A helical minibinder against an Arc family DNA-binding protein

A lone tryptophan, set where a helix gives way to a loop, marks the binding site on the target, an Arc family DNA-binding protein from Enterobacterales. The binder has 66 residues and meets it with two helices. All structures here are modeled, and every effect on binding is predicted rather than measured.

Target sequence: MARDEPKVNIRLPQELKDKLHALALKNKRSVNAEVVSAIEKAVELPTDDEEFEILKQERDSVNNDFWKNAKITDGVHLDERLKRLDEIAERLEKLTQKPT

Starting binder: SEERRQALVSFYRQQISNLRKLKQRMKDFLKNGGGDPEEKAAIEKNIEKAKKNQQKAEEKLAKLLQ

The predicted pose of the binder on its target:
């Protein structure tokens, strides 16, 4: 039974082609499976600009919630908000430090 | 990029401002009677958490502006 999946023809620099074959061998799967996995991972990731904008919007949302709804007696609530803001800041820092 | 760095500077400045205001709300709550002893103790811990987080943000901001 033939596969119905579409094909894409690509050209790879020889060095990258060799590394791809070595990686597939290391992972004990076909080159096709290796490429499919890498592409699935890549297309699910936002671009750096998209991620930066998502994080900006999330920070704004957390700040609005934090400012309006801060439960000054609930340490768990405060910890959760501060932790999330720290996580956002760390990711924004990494995006700011990336070379193009 | 410079645009991303300026956005990050703005984020830390806003975080410092928000933490300062939150600490003041907590201090005002204690000054105005503050609830029962367990609530007072929780607020005092939360003030300390806010202080530490503000200091962290101030250090991060200083690094960005150097």
């Amino acid at each position: 039974m033939a596969r119905d999946e579409p094909k894409v023809n690509i050209r790879l620099p020889q060095e990258l082609k060799d590394k791809l074959h070595a990686l597939a061998l290391k992972n004990k799967r076909s080159v096709n499976a290796e490429v499919v996995s890498a592409i699935e991972k890549a297309v699910e990731l936002p671009t750096d600009d998209e991620e930066f904008e998502i994080l900006k919007q999330e920070r704004d949302s957390v700040n609005n919630d934090f400012w309006k709804n801060a439960k000054i007696t609930d340490g768990v609530h405060l910890d959760e908000r501060l932790k999330r803001l720290d996580e956002i800041a760390e990711r924004l820092e990494k995006l700011t430090q990336k070379p193009t | 990029s410079e645009e991303r760095r300026q956005a990050l500077v703005s984020f830390y400045r806003q975080q410092i401002s928000n933490l300062r205001k939150l600490k003041q709300r907590m201090k005002d709550f204690l000054k105005n009677g503050g609830g029962d002893p367990e609530e007072k103790a929780a607020i005092e811990k939360n003030i300390e958490k806010a202080k530490k987080n503000q200091q962290k943000a101030e250090e991060k901001l200083a690094k960005l502006l150097q």

Each candidate is made from, and compared with, the baseline: the best design so far. Residues belong to the binder unless assigned to the target.

1. Methionine in place of both Arg4 and Asn53, with threonine in place of Ile43, is predicted to disfavor complex formation. Met4 still touches target Phe52 but loses the salt bridge to target Asp49, and Thr43 lets go of target Ile72 and Thr73. Met53 merely preserves contact with target Leu82, so nothing obvious offsets the losses.

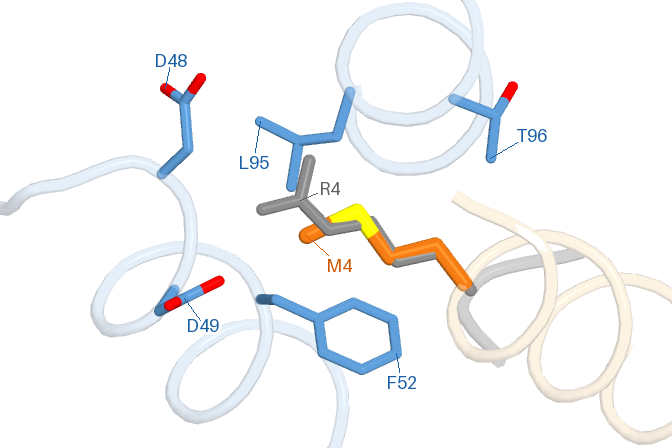
Methionine (orange) in place of Arg4 (gray), with target Asp49, Phe52 and Leu95 (blue). Each close-up shows one of several predicted models, with close polar atoms joined by dashes; some don't hold up in repeat predictions, and the text doesn't count them.

2. With lysine in place of Arg4, leucine in place of Phe11 and tyrosine in place of Asn46, the complex is expected to form far less readily. No reliable bound structure emerges to explain why. In the baseline these positions touch both helix and loop on the target, so several anchors may suffer together.

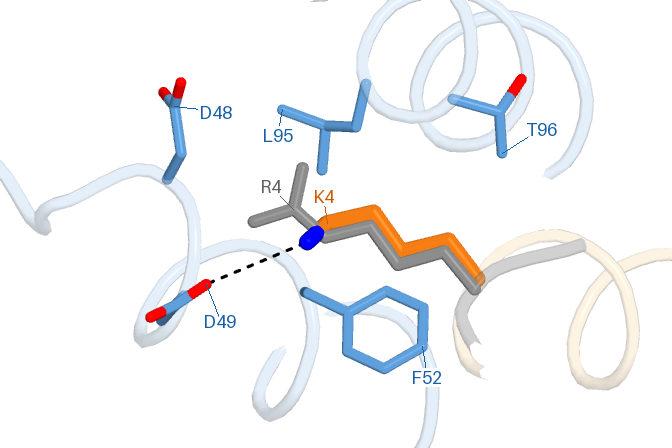
Lysine in place of Arg4, with target Asp49 and Phe52.

3. Aspartate in place of Phe11 and tyrosine in place of Glu39 give worse predicted binding. Asp11 loses the ring's contacts with target Lys56 and Leu92 and lies near target Asp60, where like charges probably repel. Tyr39 touches target Thr73, as the glutamate does.

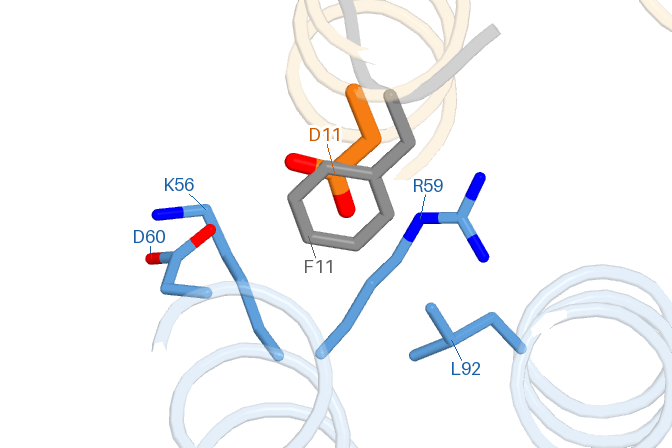
Aspartate in place of Phe11, with target Arg59, Asp60 and Leu92.

4. For tyrosine in place of Leu22 and glutamine in place of Asn53, the computed verdict is about neutral. Leu22 touches only target Phe66, whereas Tyr22 also reaches target Trp67, Ala70, Ile72 and Leu78 and hydrogen-bonds to the backbone of target Lys71. Gln53 adds a hydrogen bond to target Asp86. The extra contacts bring no evident advantage, and the baseline stands.

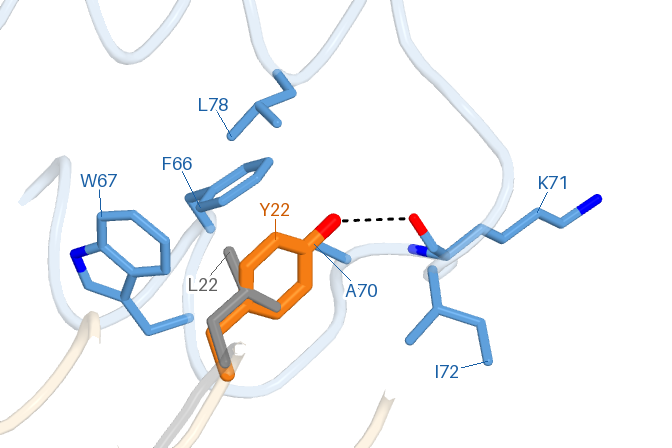
Tyrosine in place of Leu22, with target Phe66, Trp67 and Lys71.

5. Alanine in place of Lys21 and methionine in place of Arg25 weaken modeled binding. Ala21 loses the lysine's contact with target Trp67, and Met25 finds no lasting partner where the arginine grazes the target. Removing two positive charges may also lessen attraction to this acid-rich site.

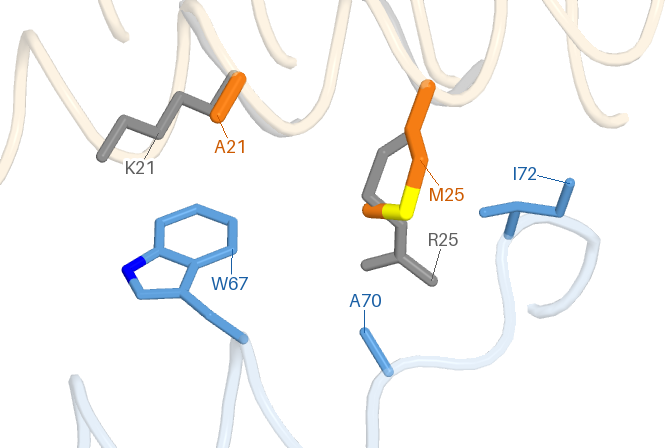
Methionine in place of Arg25 and alanine in place of Lys21, with target Trp67, Ala70 and Ile72.

6. Should the binder take phenylalanine in place of Tyr12, tyrosine in place of Gln14 and arginine in place of Gln15, the target is expected to be held more weakly. Tyr14 gains contact with target Trp67, and Arg15 pairs with target Asp86. However, Phe12 lacks the hydroxyl that bonds to target Glu93, and Glu39 leaves target Thr73; these losses may outweigh the gains.

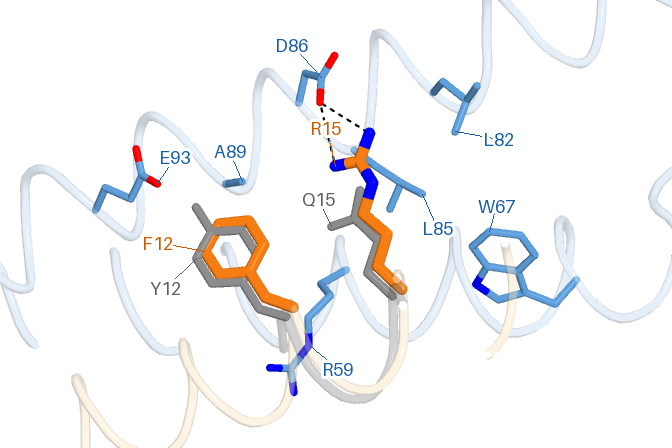
Arginine in place of Gln15 and phenylalanine in place of Tyr12, with target Asp86, Ala89 and Glu93.

7. Phenylalanine in place of Gln15, lysine in place of Leu22 and threonine in place of Ala42 disfavor the modeled complex. Phe15 settles against target Leu82 and Leu85, while Thr42 stays marginal. Lys22 trades target Phe66 for target Trp67, and its charge plausibly suits this hydrophobic patch poorly.

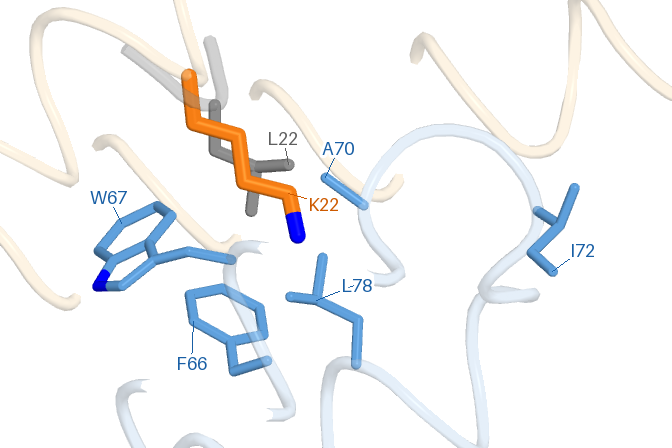
Lysine in place of Leu22, with target Phe66, Trp67 and Leu78.

8. Given asparagine in place of Arg4, valine in place of Ile43 and tyrosine in place of Lys60, the complex is predicted to form less readily. Salt bridges to target Asp49 and Glu93 disappear, as does the hydrogen bond from Tyr12. Val43 keeps the isoleucine's partners, making the polar losses the likelier cause.

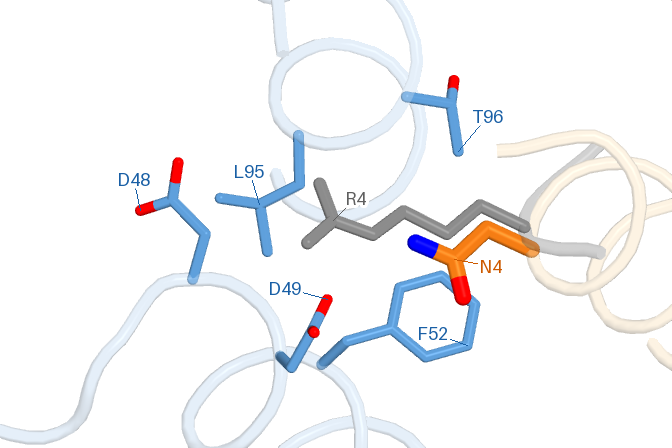
Asparagine in place of Arg4, with target Asp49 and Phe52.

9. Valine in place of Asn18 and tyrosine in place of Ala42 come out worse in the prediction. Val18 touches target Asn63, and Tyr42 bonds to the backbone of target Gly75. Although Arg25 and Phe29 gain contacts, Ile43 and Asn46 both release target Ile72, suggesting a poorer fit against the loop.

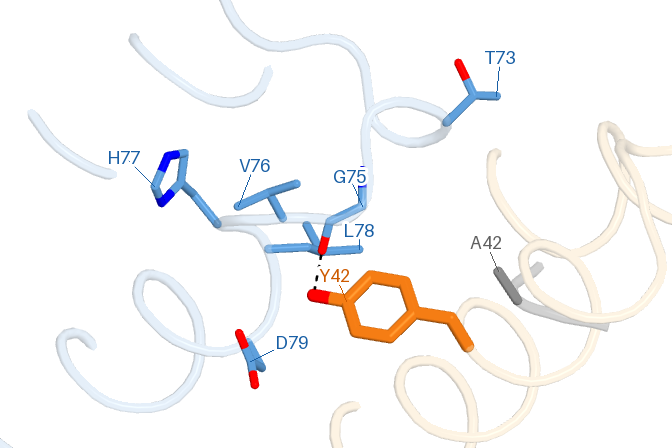
Tyrosine in place of Ala42, with target Thr73 and Gly75.

10. For methionine in place of both Phe11 and Arg25, with aspartate in place of Asn53, the predicted verdict is a large loss. The modeled arrangement is too uncertain to read. Losing the ring against target Leu92, or adding an acid near target Asp86, could contribute.

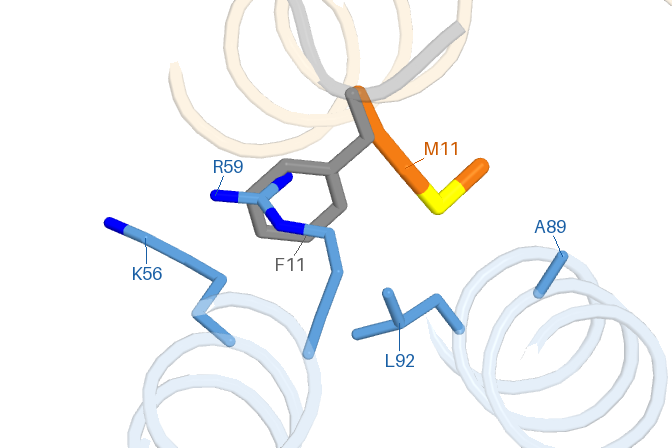
Methionine in place of Phe11, with target Arg59 and Leu92.

11. Asparagine in place of Leu8, isoleucine in place of Asn18 and leucine in place of Asn46 greatly weaken computed binding. With no dependable structure, chemistry offers only suggestions: Asn8 is a polar substitute for a leucine resting on target Leu92, and the Leu46 side chain cannot hydrogen-bond to the target loop.

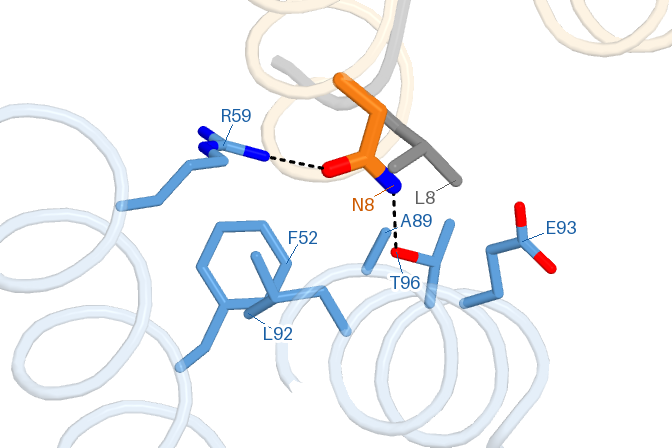
Asparagine in place of Leu8, with target Leu92 and Glu93.

12. With tyrosine in place of Leu8, arginine in place of Gln15 and glutamate in place of Lys49, the predicted hold on the target is far weaker. The binder cannot be placed with confidence. Glu49 reverses a charge that pairs with target Asp79, and Tyr8 may crowd target Leu92.

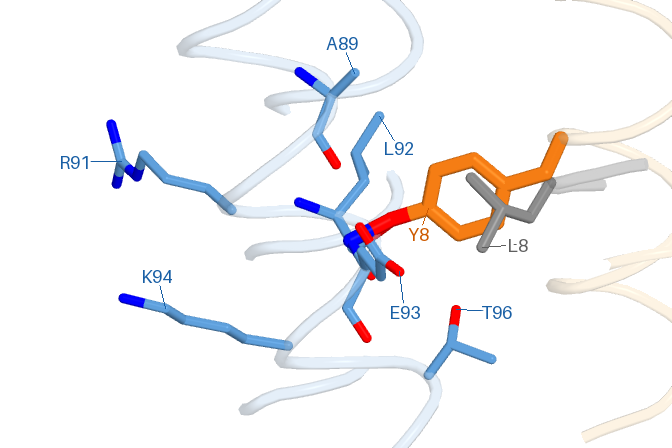
Tyrosine in place of Leu8, with target Leu92, Glu93 and Thr96.

13. Aspartate in place of Leu22 and valine in place of Asn46 are predicted to disfavor complex formation strongly. No trustworthy geometry results. An acid facing target Phe66 is probably costly, and valine lacks the amide with which Asn46 bonds to the backbone of target Ile72.

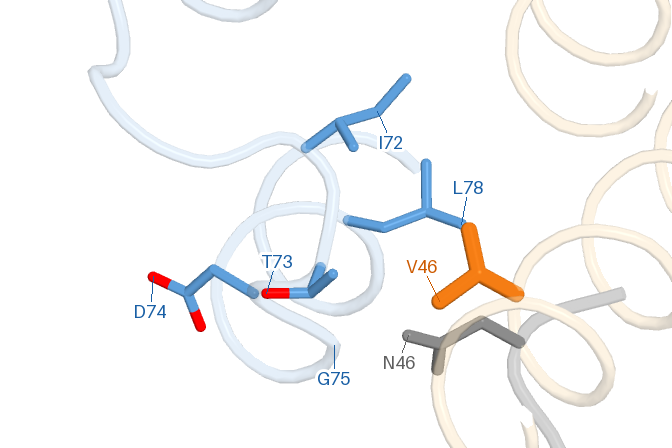
Valine in place of Asn46, with target Ile72 and Leu78.

14. If the binder has phenylalanine in place of Leu22 and tyrosine in place of Arg25, the complex is expected to form about as readily. Phe22 spreads from target Phe66 to target Trp67, Ala70, Ile72 and Leu78, and Tyr25 meets target Ile72. Rings appear tolerated here, but the starting design remains the baseline.

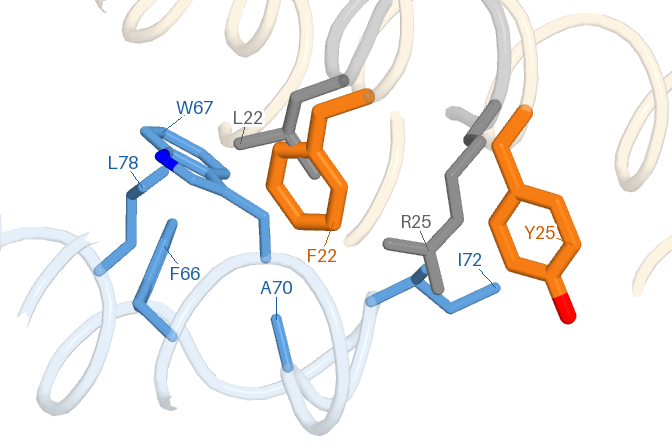
Phenylalanine in place of Leu22 and tyrosine in place of Arg25, with target Phe66, Trp67 and Ile72.

15. Glutamate in place of Arg4 and tyrosine in place of Lys60 give worse modeled binding. Glu4 replaces the salt bridge to target Asp49 with a likely repulsion, while Tyr60 touches target Glu93 without balancing its charge. Either could account for the decline.

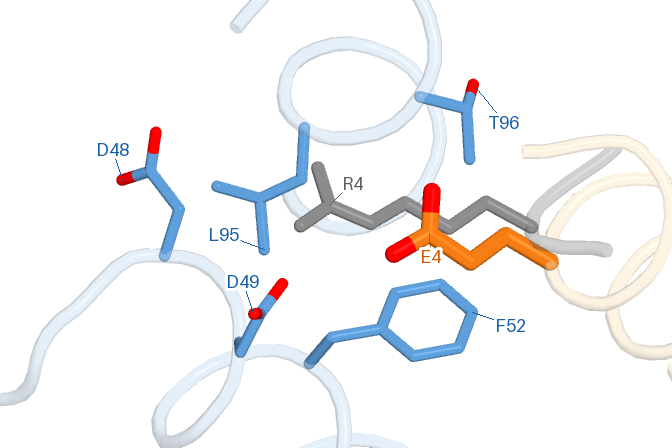
Glutamate in place of Arg4, with target Asp48, Asp49 and Phe52.

16. For phenylalanine in place of Arg5, isoleucine in place of Phe11 and tyrosine in place of Leu22, the computed verdict is a large loss. The new contacts cannot be established. Since Tyr22 is tolerated in candidate 4 and Arg5 only brushes target Thr96, suspicion falls on losing Phe11, though it is not tested alone.

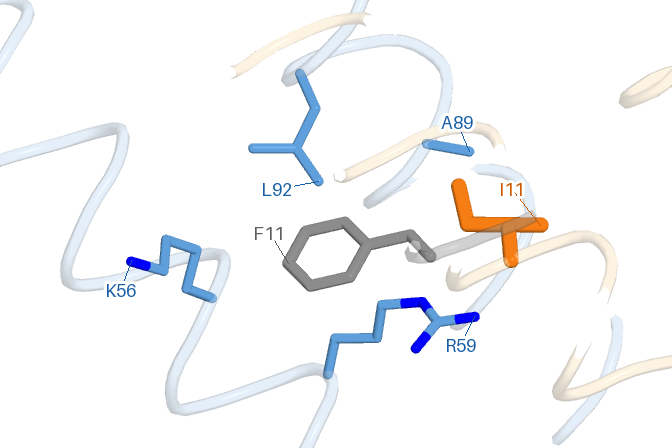
Isoleucine in place of Phe11, laid onto the baseline's pose, with target Arg59 and Leu92.

17. Tyrosine in place of both Arg4 and Leu22, with glutamine in place of Asn53, improves predicted binding. Tyr4 exchanges the salt bridge to target Asp49 for a hydrogen bond and lies against target Asp48, Phe52 and Leu95. Tyr22 and Gln53 repeat their hydrogen bonds from the roughly neutral candidate 4. Only Tyr4 distinguishes the two candidates, so it earns the credit in this background, probably by combining a broad ring with a polar tip. All three mutations enter the baseline.

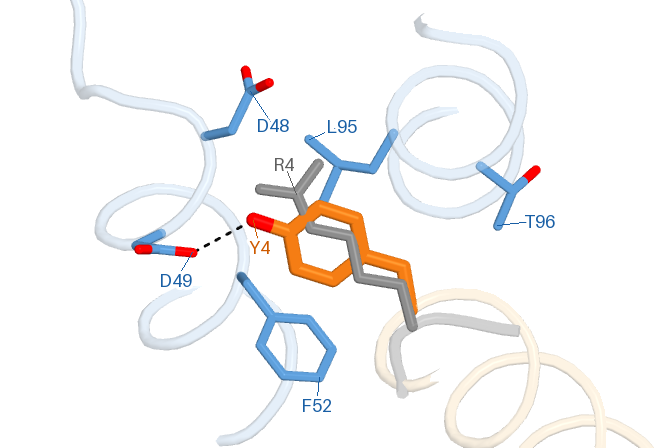
Tyrosine in place of Arg4, with target Asp48, Asp49, Phe52 and Leu95.

18. Should valine be adopted in place of Ile43 and phenylalanine in place of Ala57, the target is expected to be held more tightly. Val43 retains target Ile72 and Thr73, while Phe57 reaches target Leu85 and Ala89, which alanine does not. This added nonpolar contact is the likelier cause, though neither mutation is isolated. Elsewhere, Gln15 and Arg25 gain hydrogen bonds as Tyr12 and Tyr22 shed some packing. Both mutations are kept.

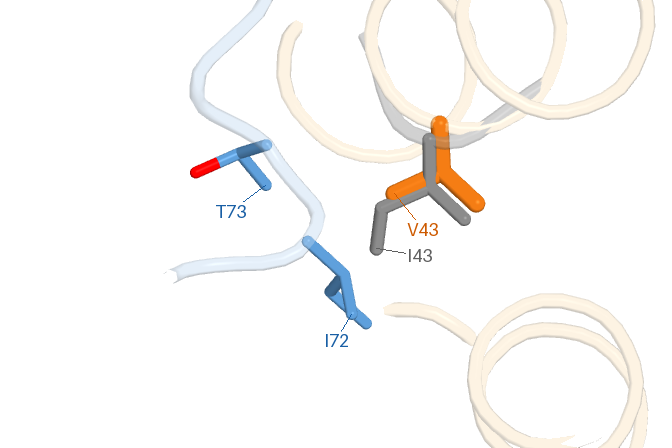
Valine in place of Ile43, with target Ile72 and Thr73.

Candidate 18 is the best design overall, carrying Tyr4, Tyr22, Val43, Gln53 and Phe57. It is predicted to bind far better than the start, with a confidently modeled interface.

Final binder: SEEYRQALVSFYRQQISNLRKYKQRMKDFLKNGGGDPEEKAAVEKNIEKAKKQQQKFEEKLAKLLQ

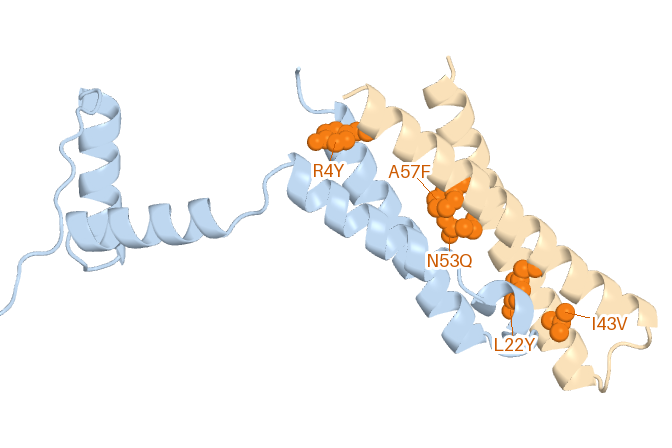
The final complex, with the target pale blue, the binder pale orange and side chains that differ from the start as orange spheres.

The predictions favor a binder that lays rings and other nonpolar groups along the target's helices: Tyr4 on target Phe52 with a hydrogen bond to target Asp49, Leu8 and Phe11 on target Leu92, and Phe57 on target Leu85 and Ala89. Near target Trp67, position 22 accepts leucine or an aromatic ring, and position 43 takes isoleucine or valine against the target loop. The favored designs also keep their polar partners matched: Asn46 with the backbone of target Ile72, Lys49 with target Asp79, Gln53 and Lys56 with target Asp86, and Tyr12 and Lys60 with target Glu93.

The cautions are less certain, because the mutations come in groups. The predictions argue against acids facing the target's acids, a charge at position 22, and replacing Leu8, Phe11 or Asn46. Added contacts alone do not ensure a predicted gain, particularly when existing hydrogen bonds are lost in exchange.